Engineer: An arginine in a loop of the target, a dirigent protein from Parmeliaceae, meets several of our nanobody's side chains at once.

The target sequence is: MYPHLVLVLATLLWLPFHPLTTTALAVARHGPIATASNQTQGKSNLKLTPSAGFPNKTLAPSRNFISYHVPHSPTTLQFHSFGSSIPVDELLQTVALAVGVIFKYISKGEGRTPIATGVFVFTHEFLNHDAIEIIVGDFREIGRPMTYHALFDVVRGVGEFMIMPGRKTQEVEFEAEIQGLGYVGTGHVDYKPAEVSTS

The starting nanobody is: QVQLVESGGGLVQAGGSLRLSCAASGFTNNDYDTWWYRQAPGKEREWVAAIIGYNGSTWYADSVKGRFTISRDNAKNTVYLQMNSLKPEDTAVYYCNVEDYIDDQPRPYYWGQGTQVTVSA

Here is the predicted structure of the unmutated complex.
């Protein structure tokens, strides 16, 4: 049982200012799929994508890095390339939903197994048509595949970092390191405010 | 004090087979995961295969699927990597890594010394 998951989810569920929105955003061949124009209650979209085409890159040496050790794990996140601000309630709701989806794999006993496809893509579109996407890909070509336990630690760690005192919720890139293994993956959080979406 | 010893490497012609072994000692139970890696000269280390101790599931890198098979003999605390249809591109030092768990936390700290596999054209 992950006691910190219960605390994180309870904290995130007390931010009710943004209704969930609906979209079916599947990332295939690095392109978005047109979203439905229906304004029903918000929806989340999970896609497990093959790692082909996911960037297998190292950290840029000149970038400003912020290290965050994810509590109760061997995982450290190296945050860099900070971008646009994200509404805090939308980010936290998206993280909570993504963590919940990952936990379903863990609860089925798959926590120690590789992410089958190598790339986790989670997108949530809000009723106002804002969208947030969380992407995490493993370095299976030069490292090893990320397990669902490691993915859980990475995604919750992103959320926990963003709510630390003095932090802003914003677009970001990161790498994941595991003690004893080195870098195991990379990811980013992207924000697509409604005016960026065309209808 | 966990110790890992790889063995079974050698020289083989393309199309041949080898079986590597990773013998583990110092573990008190069979609830550990074994990962095989390889590193060719001048290249980064890469993952090859894994076997998950508690459920026996097996996983393979795309470059070796269908040619390599990982298995475990719990009585001998030994994991095997059967390598068939070997190619010159498989030439590397092969390492095993063992990940045990304490309080549901992975501990991927145990590495063998490696065994050389050379595949001639």
């Amino acid at each position: 049982m992950y006691p910190h998951l219960v605390l994180v989810l309870a904290t995130l569920l007390w931010l009710p200012f943004h209704p969930l929105t609906t979209t079916a955003l599947a990332v295939a061949r690095h392109g978005p799929i047109a979203t439905a124009s229906n304004q029903t209650q918000g929806k989340s979209n999970l896609k497990l994508t093959p790692s082909a085409g996911f960037p297998n890159k190292t950290l840029a040496p000149s970038r400003n890095f912020i290290s965050y050790h994810v509590p109760h794990s061997p995982t450290t996140l190296q945050f860099h390339s900070f971008g646009s601000s994200i509404p805090v309630d939308e980010l936290l709701q998206t993280v909570a939903l993504a963590v919940g989806v990952i936990f379903k794999y863990i609860s089925k006993g798959e926590g120690r197994t590789p992410i089958a496809t190598g790339v986790f893509v989670f997108t949530h579109e809000f009723l106002n048509h804002d969208a947030i996407e969380i992407i995490v890909g493993d370095f299976r070509e030069i490292g090893r595949p990320m397990t669902y336990h490691a993915l859980f630690d990475v995604v919750r760690g992103v959320g926990e970092f963003m709510i630390m005192p003095g932090r802003k919720t914003q677009e970001v890139e990161f790498e994941a390191e595991i003690q004893g293994l080195g870098y195991v993956g990379t990811g980013h959080v992207d924000y697509k405010p409604a005016e960026v979406s065309t209808s | 004090q966990v110790q890992l010893v790889e063995s079974g490497g050698g020289l083989v012609q393309a199309g041949g087979s080898l079986r590597l072994s990773c013998a583990a000692s110092g573990f008190t139970n069979n609830d550990y995961d074994t990962w095989w890696y390889r590193q060719a000269p001048g290249k980064e280390r890469e993952w090859v295969a894994a076997i998950i101790g508690y459920n026996g599931s097996t996983w393979y890198a795309d470059s070796v699927k269908g040619r390599f098979t990982i298995s475990r003999d719990n009585a001998k605390n030994t994991v095997y990597l059967q390598m068939n249809s070997l190619k010159p591109e498989d030439t590397a030092v092969y390492y095993c890594n063992v990940e045990d768990y304490i309080d549901d936390q992975p501990r991927p700290y145990y590495w063998g010394q490696g065994t050389q596999v050379t595949v001639s054209a």

Numbering runs sequentially along each chain, without an antibody scheme. What surrounds that arginine?

Analyst: Target R112 pairs with binder D31 and D33 and lies against binder I52, Y54 and Y101. Target R144 pairs with binder E99, amid W35, Y37 and W47. Every structure, gain, loss and neutral result here is a computational estimate, not a measurement.

Engineer: With the starting design as the reference, what do D31S in CDR1 and Y54H and S57P in CDR2 do?

Analyst: They are expected to hurt badly. Serine gives up D31's salt bridge to target R112, and histidine replaces a tyrosine that hydrogen-bonds to target G109's backbone. No reliable binding mode emerges, so blame is hard to assign.

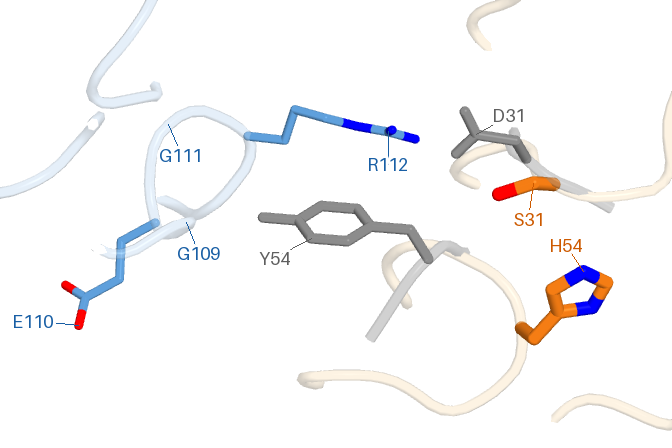
Y54H and D31S overlaid near target G109 and R112, with old side chains gray, new ones orange and target residues blue. The close-ups each come from a single predicted structure, whose polar contacts are dashed; the discussion ignores those that don't recur across predictions.

Engineer: What about Y54K, with Y101Q and Q105L in CDR3?

Analyst: This candidate is expected to hurt greatly, and its placement is uncertain. Both tyrosines lie against target R112, while Q105 hydrogen-bonds to target H72's backbone. Aromatic rings suit arginine's flat, charged end, so losing them may matter.

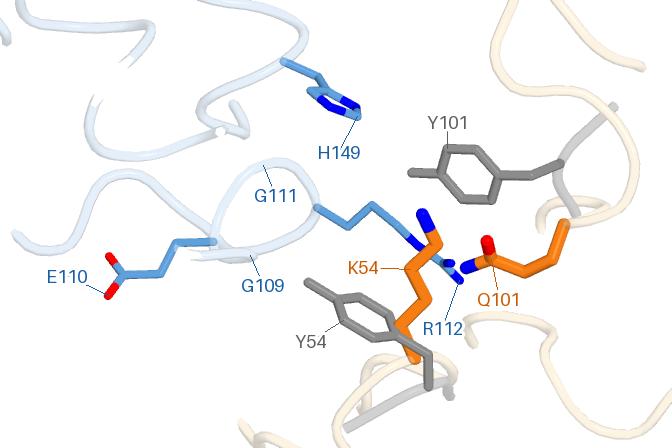
Y54K and Y101Q overlaid near target G109, R112 and H149.

Engineer: And G53T in CDR2 with E99I in CDR3?

Analyst: Expect them to hurt severely, with no dependable pose. Isoleucine cannot replace E99's salt bridge to target R144, and threonine adds bulk where glycine only grazes target R112.

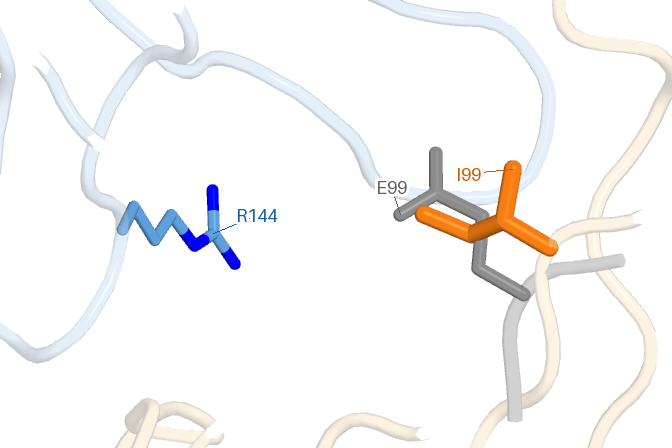
E99I beside target R144.

Engineer: How do W35D in CDR1, S57N and Y101G fare?

Analyst: They are expected to hurt a great deal. W35 spreads across target P114, R144, P145 and T147, a surface aspartate is too small to cover, and glycine removes Y101's ring from R112. The complex is left unresolved.

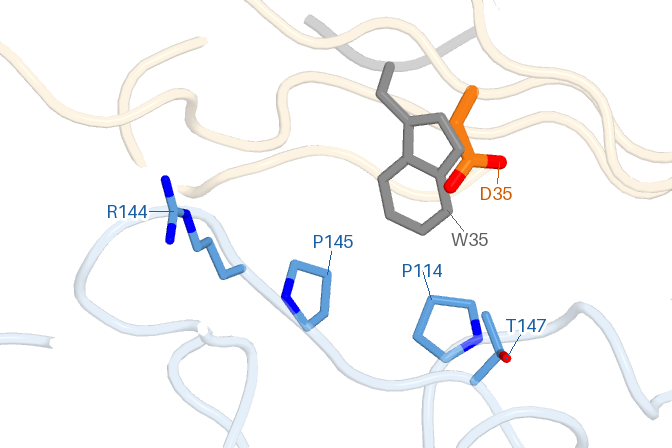
W35D beside target P114, R144, P145 and T147.

Engineer: What happens with D104G and Y109D, both in CDR3?

Analyst: The pair is expected to hurt sharply, leaving the docking doubtful. D104 only brushes target H149, but Y109 rests on target Q179 and G180, where a short, charged side chain may be a poor substitute.

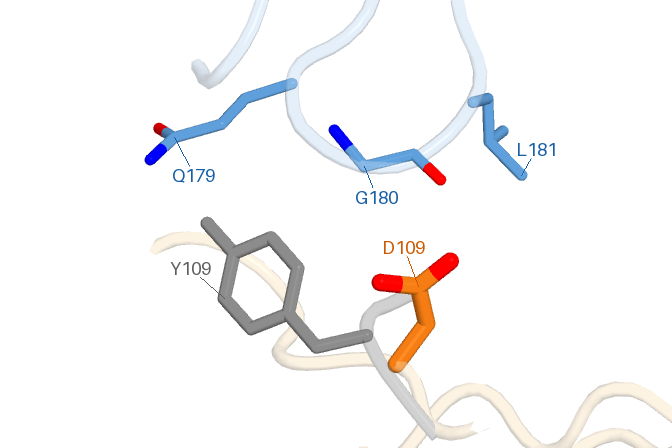
Y109D overlaid near target Q179, G180 and L181.

Engineer: Y54R with R107G in CDR3?

Analyst: They are expected to make little difference, so the reference stays. R54 trades the tyrosine's contacts for a positive charge near target R112, and position 107 has no lasting contact either way. The contacts don't explain why that likely repulsion is tolerated.

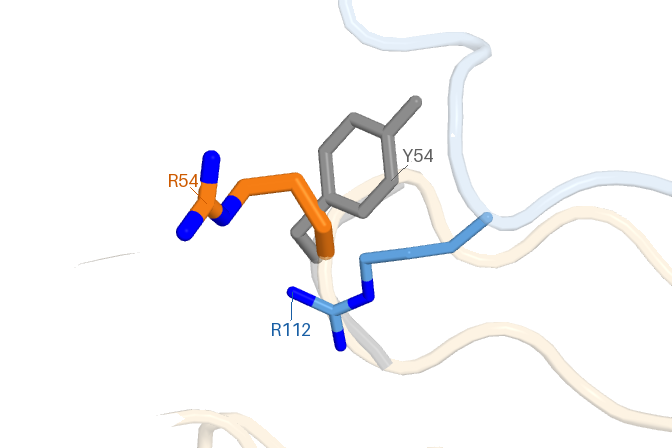
Y54R beside target R112, with the old binder laid onto the new pose.

Engineer: What about Q105L with Y109L?

Analyst: These are expected to help, and both enter the reference. L109 moves from the tyrosine's partners to target L181, a hydrophobic pairing that may explain the gain. L105 gives up the hydrogen bond to target H72. The candidate improves despite also losing binder W47's backbone bond to target G143, and Y54's bond to G109 and packing against R112.

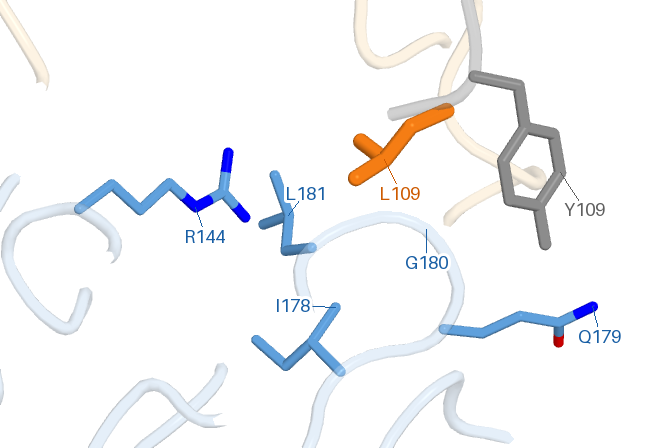
Y109L beside target Q179, G180 and L181.

Engineer: How about D31E, with W59F in CDR2?

Analyst: That is expected to hurt. The longer E31 exchanges the salt bridge to target R112 for a backbone hydrogen bond. F59 still covers target T113 and P114, and binder W47 regains its bond to G143, so the lost charge pair is the likelier cause.

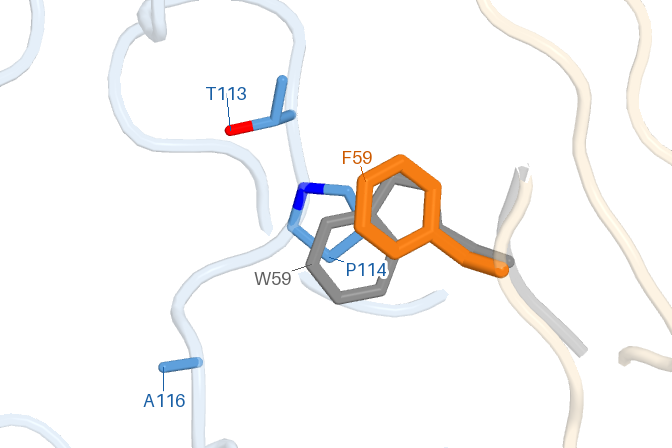
W59F beside target T113, P114 and A116.

Engineer: And E99L, Y101H and L105R?

Analyst: Together they are expected to hurt heavily, and no trustworthy arrangement appears. Leucine removes the acid facing target R144, histidine offers R112 a smaller ring, and arginine adds positive charge near an already basic site.

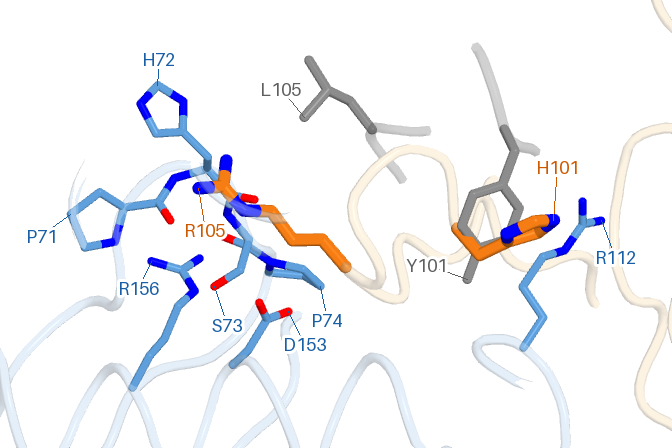
L105R and Y101H overlaid near target H72, P74 and R112.

Engineer: What do D33R in CDR1 and Y54F do?

Analyst: They are expected to hurt badly, with the pose uncertain. D33R reverses a charge paired with target R112. Y54 only skims G109 and R112 in this reference, making the reversal the stronger suspect.

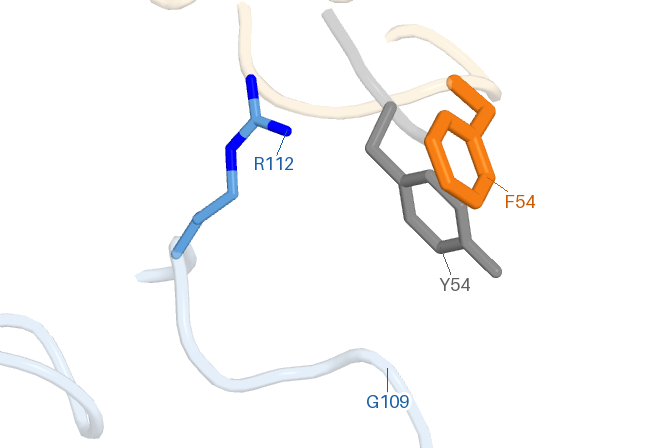
Y54F overlaid near target G109 and R112.

Engineer: D33E, E99Q and L109F?

Analyst: Expect these to hurt greatly. Glutamate lengthens the acid at target R112, glutamine neutralizes the one at R144, and phenylalanine enlarges the side chain at L181. Each looks conservative, yet together they leave no credible complex.

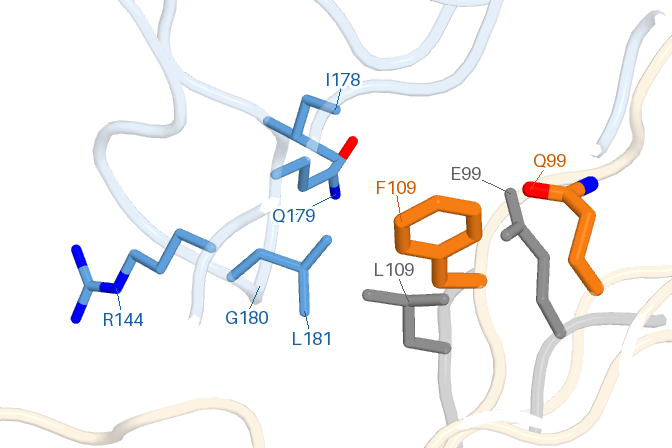
L109F and E99Q beside target R144, G180 and L181.

Engineer: What about W35V and S57Q?

Analyst: This pair is expected to hurt severely, and the nanobody finds no clear position. Valine is hydrophobic but probably too short to reach target R144 and T147 as tryptophan does. S57 has only a glancing contact with target T113 to lose.

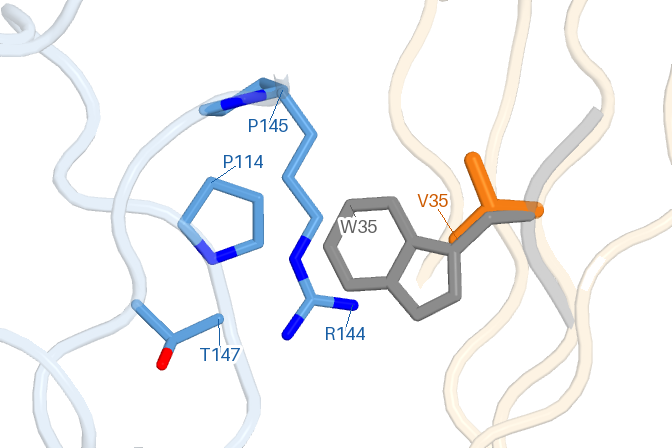
W35V overlaid near target P114, R144, P145 and T147.

Engineer: How do D100L and R107G, both in CDR3, compare?

Analyst: They are expected to help and are carried into the reference. Neither position holds a persistent target contact, before or after. Elsewhere, binder Y54 recovers its bond to target G109 and its packing against R112, and binder W59 reaches A116. An indirect effect through loop shape is plausible, but unproven.

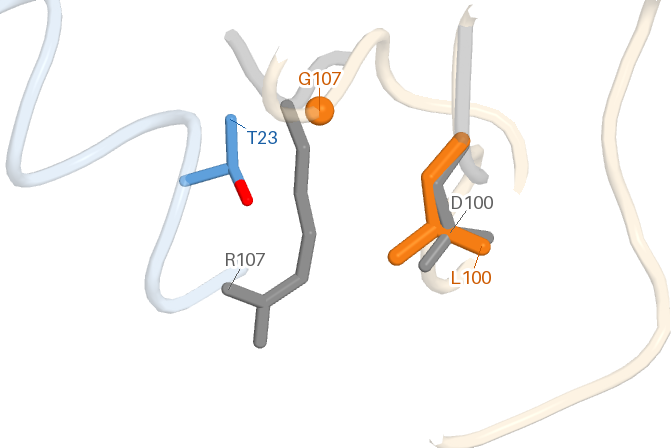
R107G and D100L with target T23, the old binder laid onto the new pose.

Engineer: And S57W with W59F?

Analyst: They are expected to hurt a lot, with no convincing placement. Phenylalanine shrinks the ring covering target P114 and A116, while tryptophan may crowd T113. Both candidates carrying W59F lose ground, though neither isolates it.

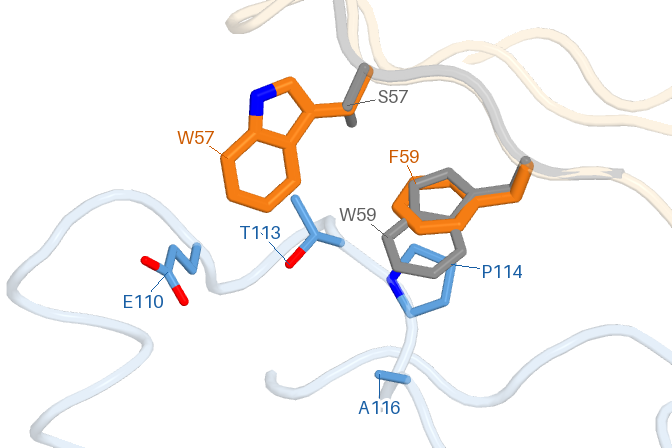
W59F and S57W overlaid near target T113, P114 and A116.

Engineer: What comes of G53K and S57R?

Analyst: This candidate is expected to hurt substantially. R57 forms a salt bridge with target E110, but K53 finds no stable partner, binder W35 leaves target P145, and binder W59 leaves A116. The new charge pair apparently cannot repay the disturbed packing.

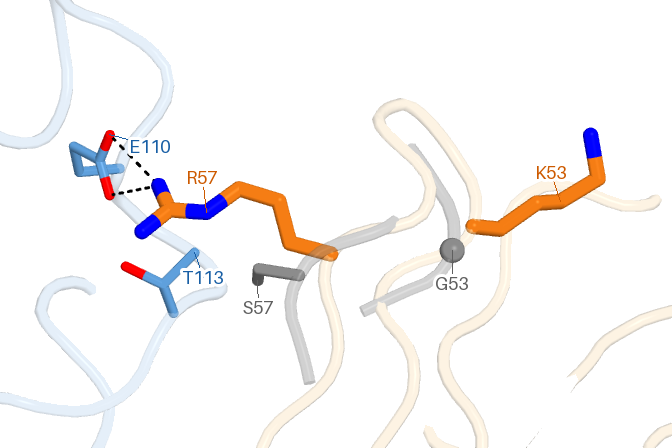
S57R and G53K beside target E110 and T113.

Engineer: W35R with D104F?

Analyst: They are expected to hurt badly, and the binding mode becomes unclear. Arginine puts a like charge by target R144 and removes the ring covering P145 and T147. D104 has no regular contact, so suspicion falls mainly on W35R.

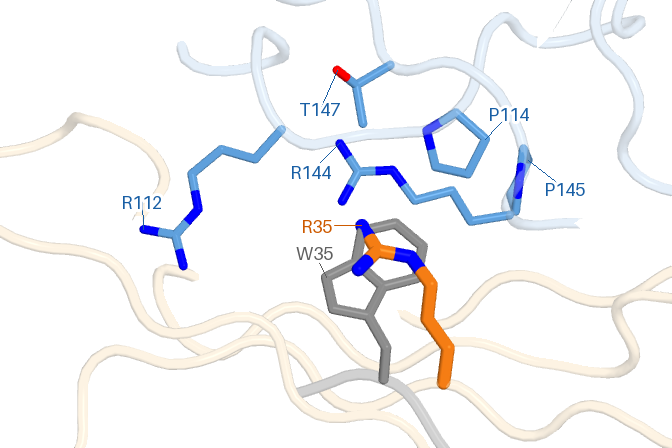
W35R beside target R112, R144, P145 and T147.

Engineer: What about Y54T, with D104L and P108S in CDR3?

Analyst: The combination is expected to help and becomes the reference. T54 drops the contacts with target G109 but stays against R112. L104 brushes target M1 and Y2, while position 108 still makes no lasting contact. Binder N55 gains a hydrogen bond to target T113, W59 gains T113, and I52 gains P114. The smaller threonine may let CDR2 settle closer, though no mutation is isolated.

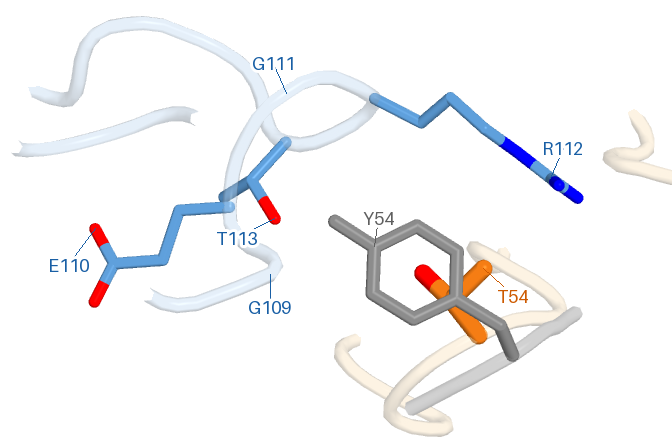
Y54T beside target G109, R112 and T113.

Engineer: And Y101Q with L105I?

Analyst: Expect them to hurt greatly, with no reliable pose. L105 has no consistent contact in this reference, whereas Y101 lies against target R112, so the missing ring is the likelier cause.

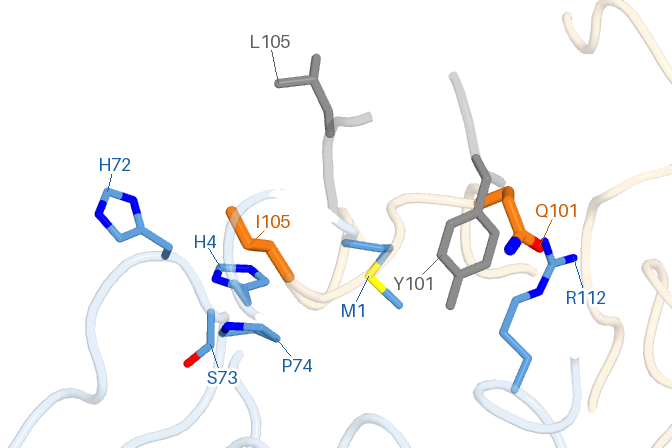
Y101Q and L105I overlaid near target H72, P74 and R112.

Engineer: Which design comes out best overall?

Analyst: The reference carrying Y54T, D100L, D104L, Q105L, R107G, P108S and Y109L. It is predicted to be far better than the start, with a confidently modelled interface.

Its sequence is: QVQLVESGGGLVQAGGSLRLSCAASGFTNNDYDTWWYRQAPGKEREWVAAIIGTNGSTWYADSVKGRFTISRDNAKNTVYLQMNSLKPEDTAVYYCNVELYIDLLPGSLYWGQGTQVTVSA

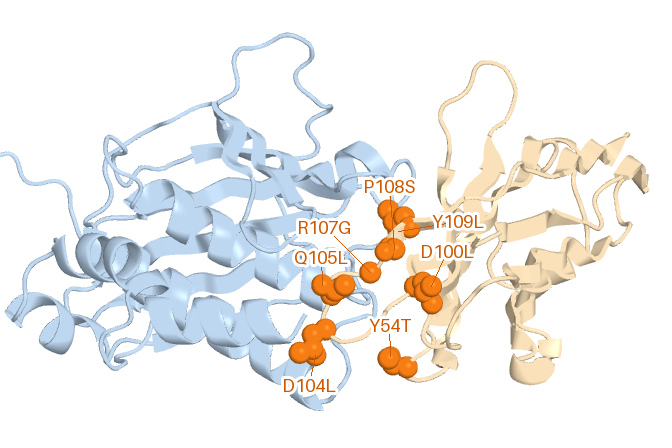
The final complex, with the target pale blue, the binder pale orange and side chains that differ from the start as orange spheres.

Engineer: What does this target want from a binder?

Analyst: The predictions favor acids facing both target arginines: short aspartates at binder 31 and 33 for R112, and glutamate at 99 for R144. They also favor broad rings, with binder Y101 against R112, W35 across R144, P145 and T147, W47 against R144 and P145, and W59 over T113, P114 and A116. Binder I52, T54 and N55 fit along target R112 to P114, and leucine at binder 109 suits target L181.

The room for change lies at binder 54 and in the outlying CDR3 positions. Although mutations always come in groups here, the predictions argue against neutralizing, reversing or lengthening those acids, replacing W35, W59 or Y101, and enlarging binder G53 or S57.